# Varying an antibody Fv against an ArnR1-like protein

The target is an ArnR1-like winged helix-turn-helix domain-containing protein.

Target sequence: MVLLIHYYVMPGRVVRHLRETRFLKRRSRLDIYLDVLSSIHRLSGFTGWAKFTRVMYMANLNPATLKERLKELSYLDMIVWNEHGLRLTGKGYSFLKELSGLLEKYGISAVPR

Starting Fv, numbered sequentially along each chain: VH: QVQLQESGPGLVKPSETLSLTCTVSGFTDDYFISHWVRQAPGKGLEWLGVIDFELNTGYNTPFTSRLTISVDTSKNQFSLKLSSVTAADTAVYYCARKDVDDRLHWGQGTLVTVSS VL: EIVLTQSPDFQSVTPKEKVTITCRASQSVDPFLHWYQQKPDQSPKLLIKHVTELASGIPSRFSGSGSGTDFTLTINSLEAEDAATYYCQQINDDSSTFGQGTKLEIK

Here is the predicted structure of the unmutated complex.
Amino acid sequence: MVLLIHYYVMPGRVVRHLRETRFLKRRSRLDIYLDVLSSIHRLSGFTGWAKFTRVMYMANLNPATLKERLKELSYLDMIVWNEHGLRLTGKGYSFLKELSGLLEKYGISAVPR
Amino acid sequence: QVQLQESGPGLVKPSETLSLTCTVSGFTDDYFISHWVRQAPGKGLEWLGVIDFELNTGYNTPFTSRLTISVDTSKNQFSLKLSSVTAADTAVYYCARKDVDDRLHWGQGTLVTVSS
Amino acid sequence: EIVLTQSPDFQSVTPKEKVTITCRASQSVDPFLHWYQQKPDQSPKLLIKHVTELASGIPSRFSGSGSGTDFTLTINSLEAEDAATYYCQQINDDSSTFGQGTKLEIK
Repeated sequence: MVLLIHYYVMPGRVVRHLRETRFLKRRSRLDIYLDVLSSIHRLSGFTGWAKFTRVMYMANLNPATLKERLKELSYLDMIVWNEHGLRLTGKGYSFLKELSGLLEKYGISAVPR
Repeated sequence: QVQLQESGPGLVKPSETLSLTCTVSGFTDDYFISHWVRQAPGKGLEWLGVIDFELNTGYNTPFTSRLTISVDTSKNQFSLKLSSVTAADTAVYYCARKDVDDRLHWGQGTLVTVSS
Repeated sequence: EIVLTQSPDFQSVTPKEKVTITCRASQSVDPFLHWYQQKPDQSPKLLIKHVTELASGIPSRFSGSGSGTDFTLTINSLEAEDAATYYCQQINDDSSTFGQGTKLEIK
């Protein structure tokens, strides 16, 4: 309901088509991992550390859901999460690159239609 | 095993463009944060600028009109061009790169002298 | 531009004694404040990152502290090989700056 209202209030921006489509569909856990890892990667800036709130907005997650995914990714040694913020490990970066590459190679996307 | 090596002319004439290249070996990731830093003889460290893997750049304010930093990922190189040099640009020039594991790697430095 | 001011500019210290070097920032830089050691004719060497984190391979006699605008590098039992110039550095999403340096000599 919130997603539907948000979409309606922000009507028809062609530039935001993919984000709005993701906004209307539930992502798999793997899709969410890719979005979180990609967000950390892109938001690291010149310091190398991404801020939690910026990752939350880019990955389109509420705080509770993001915290749970970050705990899982930290347990898998794919990220470092501490008082400085969020960064990828070498393993997390390799996972992001390899999985994204496979999905692109075979034309698999979150919105196949 | 990551190694950075600066290369370029050691002598540059006033008003010309100083051009340096940093060659990176043992580095296979396409994530990086790459810096140029210089040090005039007997002086402290001066940060010049940065370029990251998305080609975002940041330049130290005095250099914004004269400095360009660029990357050639196919050659594992990043470069510095500083135009309109004077004797004040005589310095040891260092390149540095931060990898995905938050480790910082430095080159050995190269002296560039600006003189007639 | 963020200005980093180190103190003192120069210090001569007896081996085994404690050394304290300060870095003051013109605005808050926490936690992206780092410390470097540089010996003559060498590249800078990272000692401390993010105010307090000891870099890989750095002896535990080095430590960092501080917050906001005031930061300190401490050497808790000076060794002869610690004679060097020390710099603080800040980095943010726009730029970076170094302090002017503190030269440390051993008596």

Every structure and outcome here is a model's prediction, not an experimental result.

## Round 1: heavy F53H

Heavy F53H brings a large increase in predicted binding. In CDR-H2, Phe53 rests against target His41, whereas histidine hydrogen-bonds to that residue's backbone. Heavy Asp30 also gains a bond to His41, and heavy Tyr31 shifts its packing from target Tyr93 to Ser44. A polar ring seems to suit this helical site, and the variant becomes the working design.

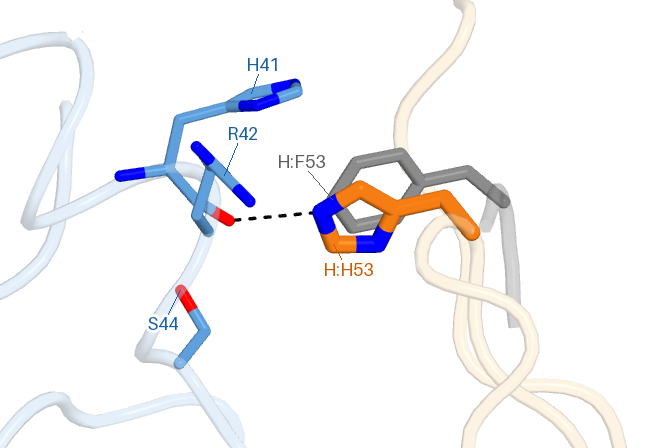
Heavy F53H, with the old side chain gray, the new one orange, and target His41, Arg42 and Ser44 blue. The close-ups each come from a single predicted structure, whose polar contacts are dashed; the description keeps to bonds found in a majority of the models.

## Round 2: heavy I33T

With heavy I33T, the Fv is predicted to bind far more loosely. Ile33 in CDR-H1 lies against target Phe46, a loop residue. The variant cannot be placed reliably, but smaller, polar threonine probably covers that ring poorly. Isoleucine stays.

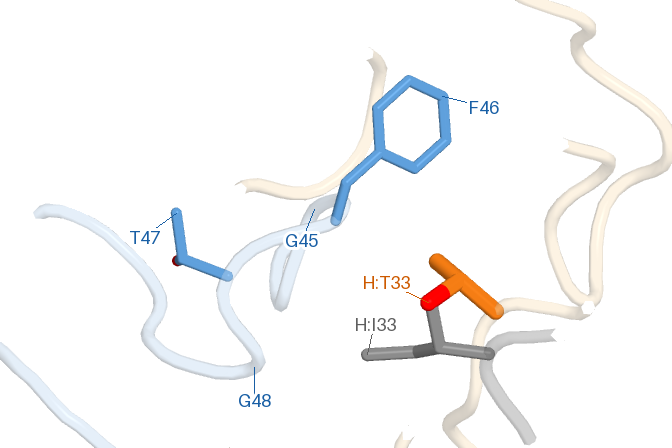
Heavy I33T laid onto the earlier pose, near target Phe46.

## Round 3: heavy N56I and V100A

With heavy N56I and V100A in place, modelled binding is much worse, so neither is kept. Heavy Asn56 normally contacts target Phe46, while Val100 in CDR-H3 meets target Tyr93 and bonds through its backbone to Arg87. No dependable complex emerges, and either mutation could be responsible.

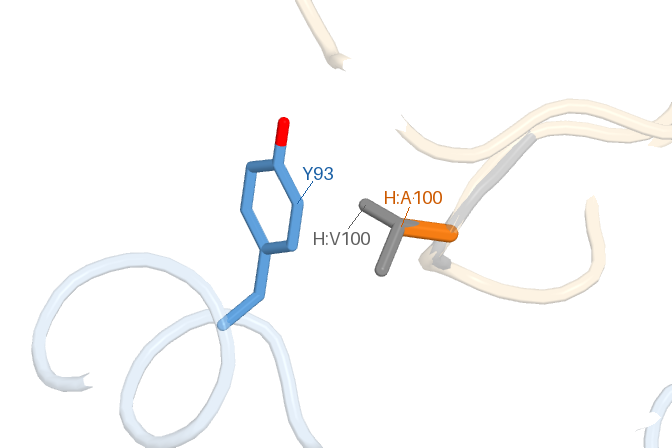
Heavy V100A laid onto the earlier pose, beside target Tyr93.

## Round 4: heavy I33L and D102S

Heavy I33L with D102S severely impairs predicted binding and is dropped. Leucine changes the branching beside target Phe46, and serine replaces an aspartate that grazes target Arg87. Shape or charge may matter, but the pair's uncertain placement cannot tell us which.

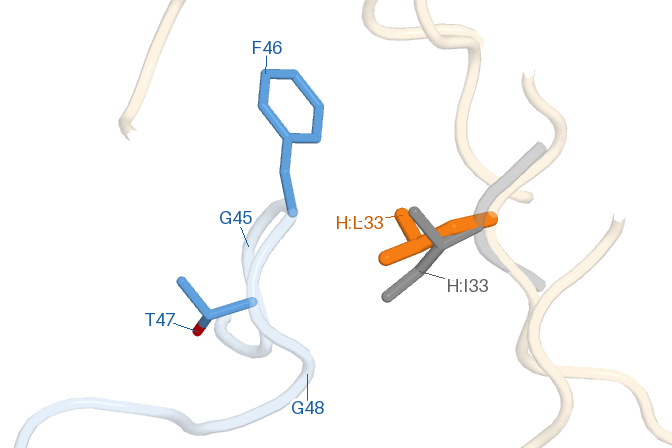
Heavy I33L overlaid on the earlier pose, near target Phe46.

## Round 5: heavy Y31E

As for heavy Y31E, the Fv ends up binding far worse in the model, with no trustworthy pose. Tyr31 in CDR-H1 leans on target His41 and Ser44, and flexible, charged glutamate probably cannot replace its broad ring. Tyrosine stays.

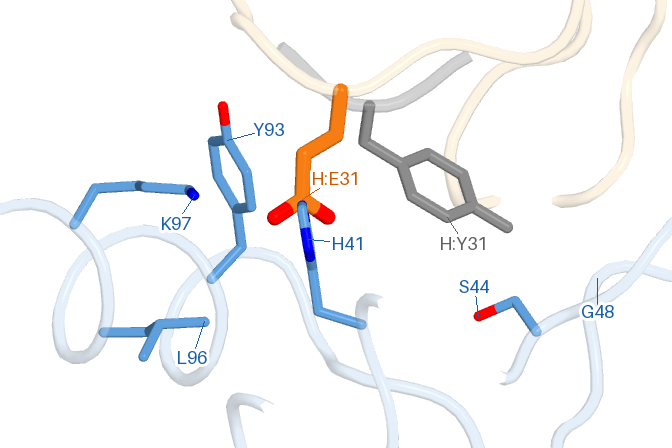
Heavy Y31E on the earlier pose, near target His41, Ser44 and Tyr93.

## Round 6: light D94R

Light D94R causes a large decrease in predicted binding and is discarded. Asp94 in CDR-L3 only brushes target Phe46, and the variant has no reliable placement. The contacts do not explain the loss, though added bulk or reversed charge might.

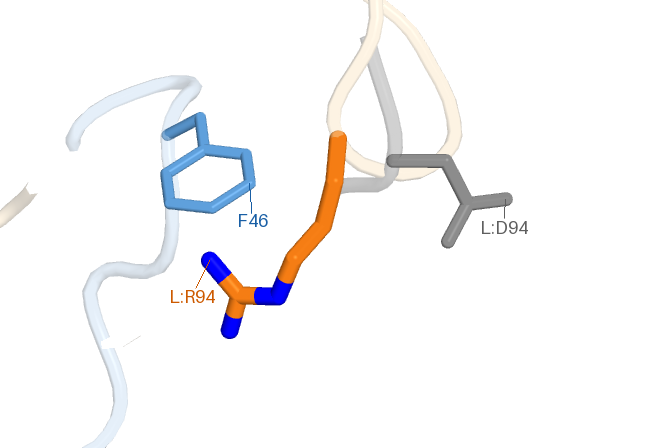
Light D94R overlaid on the earlier pose, beside target Phe46.

## Round 7: light F32N and I91K

With light F32N and I91K, the Fv is expected to bind far more loosely. Phe32 in CDR-L1 sits against target Thr47, Trp49 and His84, and Ile91 in CDR-L3 against target Phe46. The new arrangement is uncertain, but polar replacements plausibly suit this largely aromatic surface poorly. Neither is carried forward.

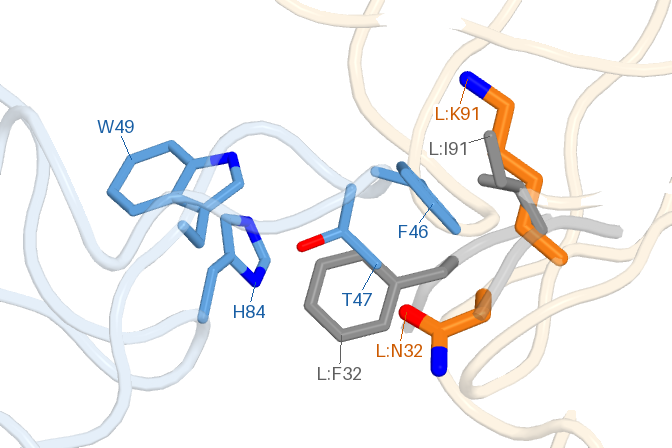
Light F32N and I91K on the earlier pose, with target Phe46, Thr47, Trp49 and His84.

## Round 8: heavy D29S and Y31V

Once heavy D29S and Y31V are in place, predicted binding is much worse, and both are dropped. The original residues meet target Tyr93 (Asp29) and His41 and Ser44 (Tyr31); the replacements cannot be located confidently. Losing the ring would fit round 5, although D29S may contribute.

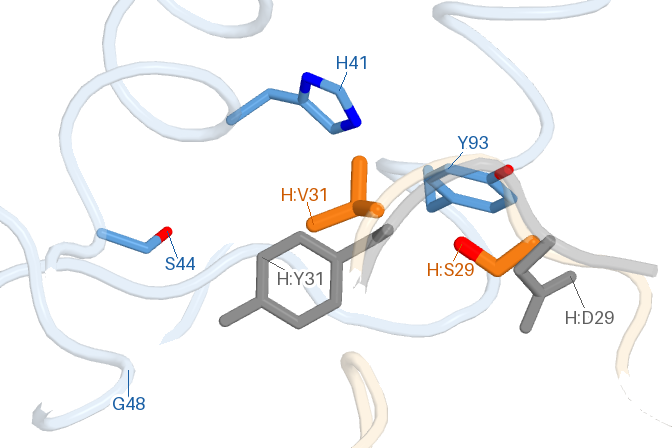
Heavy D29S and Y31V on the earlier pose, near target His41, Ser44 and Tyr93.

## Round 9: light S95N

Light S95N sharply impairs modelled binding and yields no convincing complex. Ser95 in CDR-L3 makes only glancing contact with target Phe46, which leaves so large an effect unexplained. Serine stays.

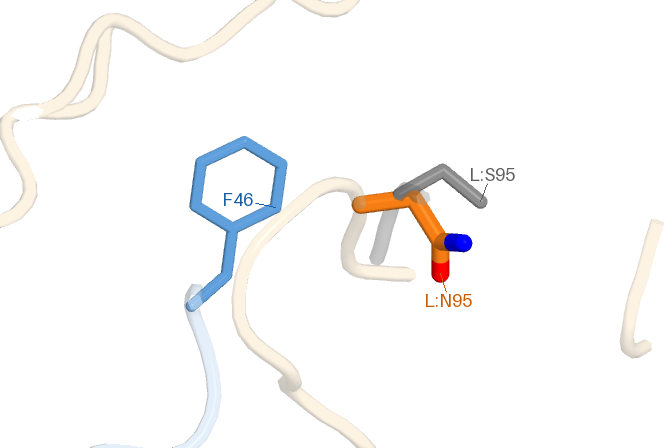
Light S95N laid onto the earlier pose, beside target Phe46.

## Round 10: heavy D101A and light F32L

Given heavy D101A and light F32L, the Fv ends up with far weaker predicted binding. Light Leu32 still reaches target Thr47, Trp49 and His84, but heavy Ala101 loses aspartate's faint contacts with target Arg87 and Gly90. Heavy Asp52 also leaves target Phe46, and heavy Lys98 loses its hydrogen bond to the target Thr47 backbone. These indirect losses may explain the result, and the pair is rejected.

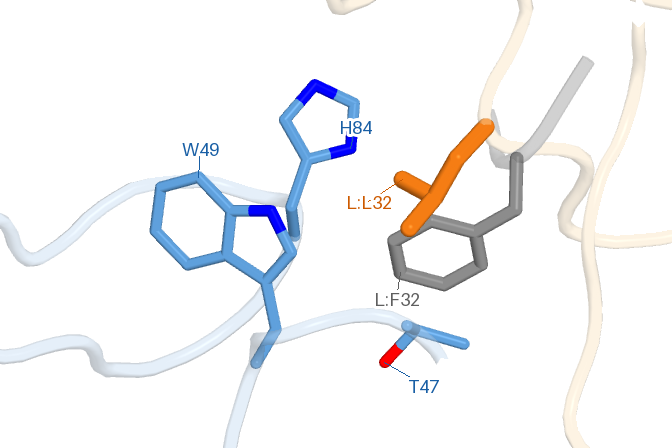
Light F32L with target Thr47, Trp49 and His84.

## Round 11: light P31S

Light P31S brings an increase in predicted binding. Pro31 in CDR-L1 simply rests against target His84, whereas serine hydrogen-bonds to it. Giving this loop histidine a polar partner probably accounts for the gain, and the mutation joins the working design.

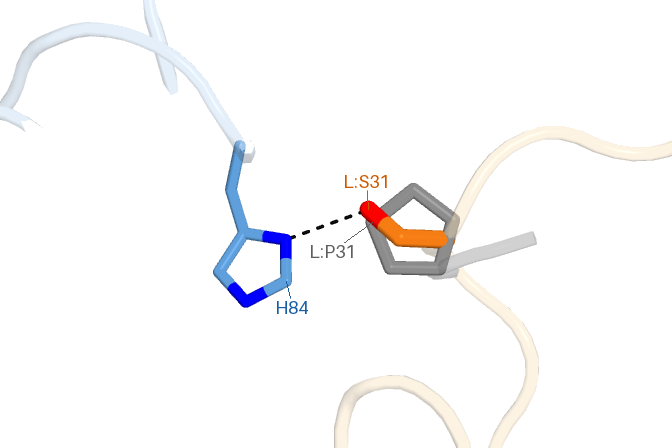
Light P31S beside target His84.

## Round 12: heavy E54D and N56H

With heavy E54D and N56H, the Fv is computed to bind far more loosely, so both are dropped. His56 keeps the contact with target Phe46, but Asp54 loses glutamate's packing and salt bridge with target Arg42 and merely grazes His41. Heavy His53 gains a bond to target His41, while heavy Asp30 loses bonds to target His41 and Tyr93, and heavy Tyr31 leaves target Ser44. Aspartate may be too short, though its effect is not isolated.

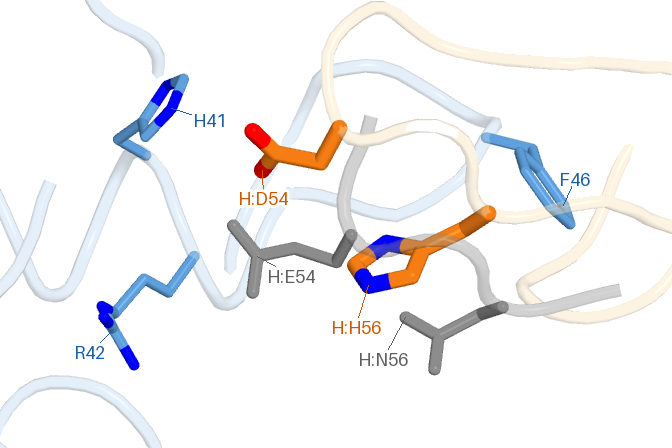
Heavy E54D and N56H with target His41, Arg42 and Phe46.

## Round 13: light D94F

With light D94F in place, predicted binding is much worse and the pose is unresolved. Aspartate's marginal contact with target Phe46 again explains little. Since arginine and phenylalanine both fare badly, small size or negative charge may matter. Aspartate stays.

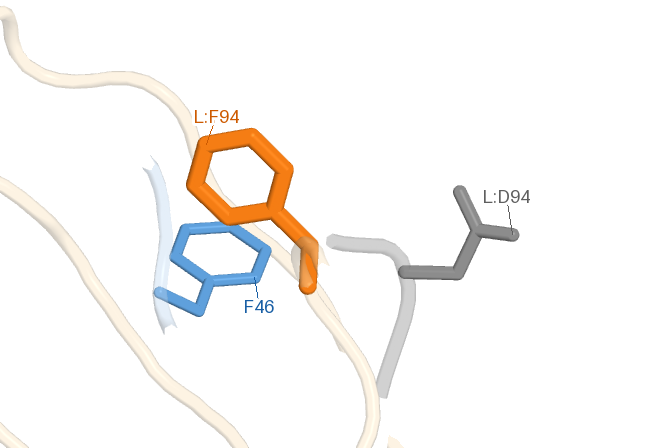
Light D94F overlaid on the earlier pose, beside target Phe46.

## Round 14: heavy D52N and D101Q

Heavy D52N with D101Q improves predicted binding. Asn52 keeps the contact with target Phe46 and adds a hydrogen bond to the Gly45 backbone. Gln101 settles against target Gly90, which aspartate only skims. Meanwhile, light Asp93 trades a salt bridge with target Lys51 for a bond to the Phe46 backbone.

Neutral amides, which can donate hydrogen bonds, may suit these glycine sites better than carboxylates do. Neither mutation can be credited alone, and both enter the working design.

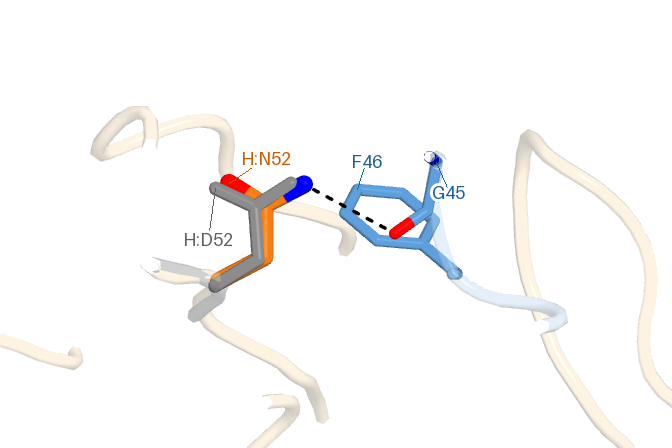
Heavy D52N with target Gly45 and Phe46.

## Round 15: heavy V100I

As for heavy V100I, the Fv is predicted to bind about as well as before. Isoleucine preserves valine's backbone bond to target Arg87 and its contact with Tyr93, so the extra carbon apparently adds little. Valine stays.

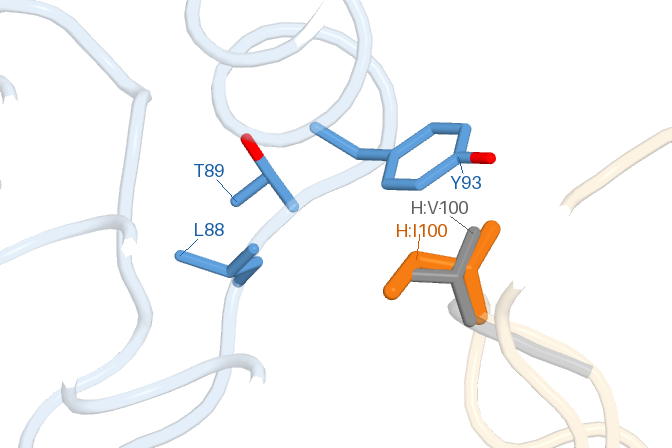
Heavy V100I with target Leu88, Thr89 and Tyr93.

## Round 16: heavy D30S

Heavy D30S produces a decrease in predicted binding. Serine retains the hydrogen bonds to target Tyr93 but loses the bond to His41, along with the packing and salt bridge at Lys97. Aspartate's charge and reach probably both help, and it stays.

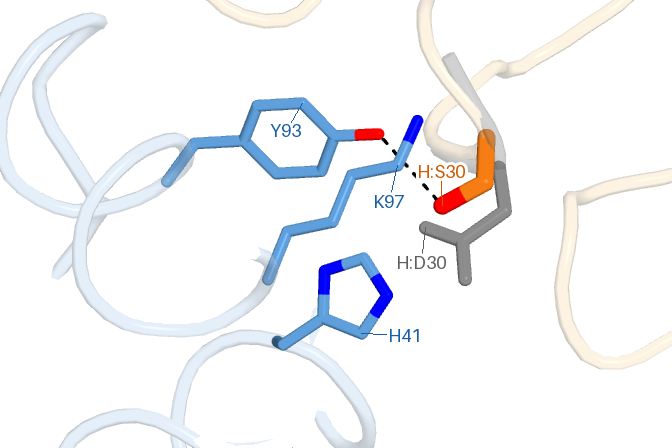
Heavy D30S with target His41, Tyr93 and Lys97.

## The resulting design

The best design carries heavy D52N, F53H and D101Q with light P31S. It is predicted to bind far better than the start, through a confidently modelled interface.

Final sequence: VH: QVQLQESGPGLVKPSETLSLTCTVSGFTDDYFISHWVRQAPGKGLEWLGVINHELNTGYNTPFTSRLTISVDTSKNQFSLKLSSVTAADTAVYYCARKDVQDRLHWGQGTLVTVSS VL: EIVLTQSPDFQSVTPKEKVTITCRASQSVDSFLHWYQQKPDQSPKLLIKHVTELASGIPSRFSGSGSGTDFTLTINSLEAEDAATYYCQQINDDSSTFGQGTKLEIK

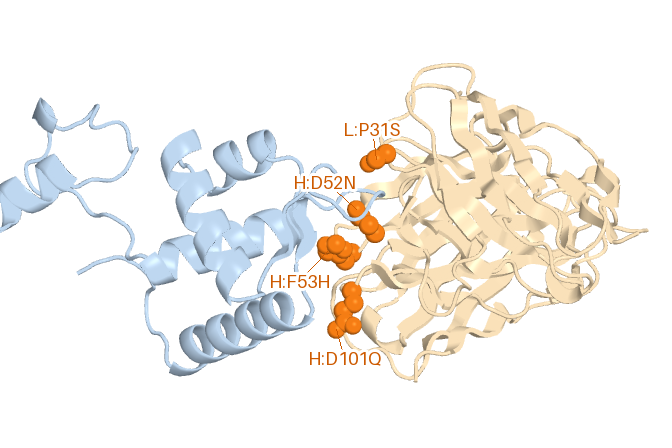
The final complex, with the target pale blue, the binder pale orange and side chains that differ from the start as orange spheres.

## What this target wants

Along the target's helices, the predictions favor well-matched polar groups: histidine at heavy 53 for the His41 backbone, aspartate at heavy 30 for His41, Tyr93 and Lys97, and probably glutamate at heavy 54 for Arg42. They also favor keeping the ring of heavy Tyr31, while heavy 100 accepts valine or isoleucine.

Around target Phe46 and Trp49, they favor hydrophobic cover from heavy Ile33 and, judging from paired mutations, light Phe32 and Ile91. Serine at light 31 suits target His84, and amides at heavy 52 and 101 are favored as a pair near target Gly45 and Gly90.

The predictions argue against putting small polar or charged side chains in place of heavy Tyr31 and Ile33, removing the acid at heavy 30, or enlarging light Asp94 and Ser95, which are sensitive despite hardly reaching the target.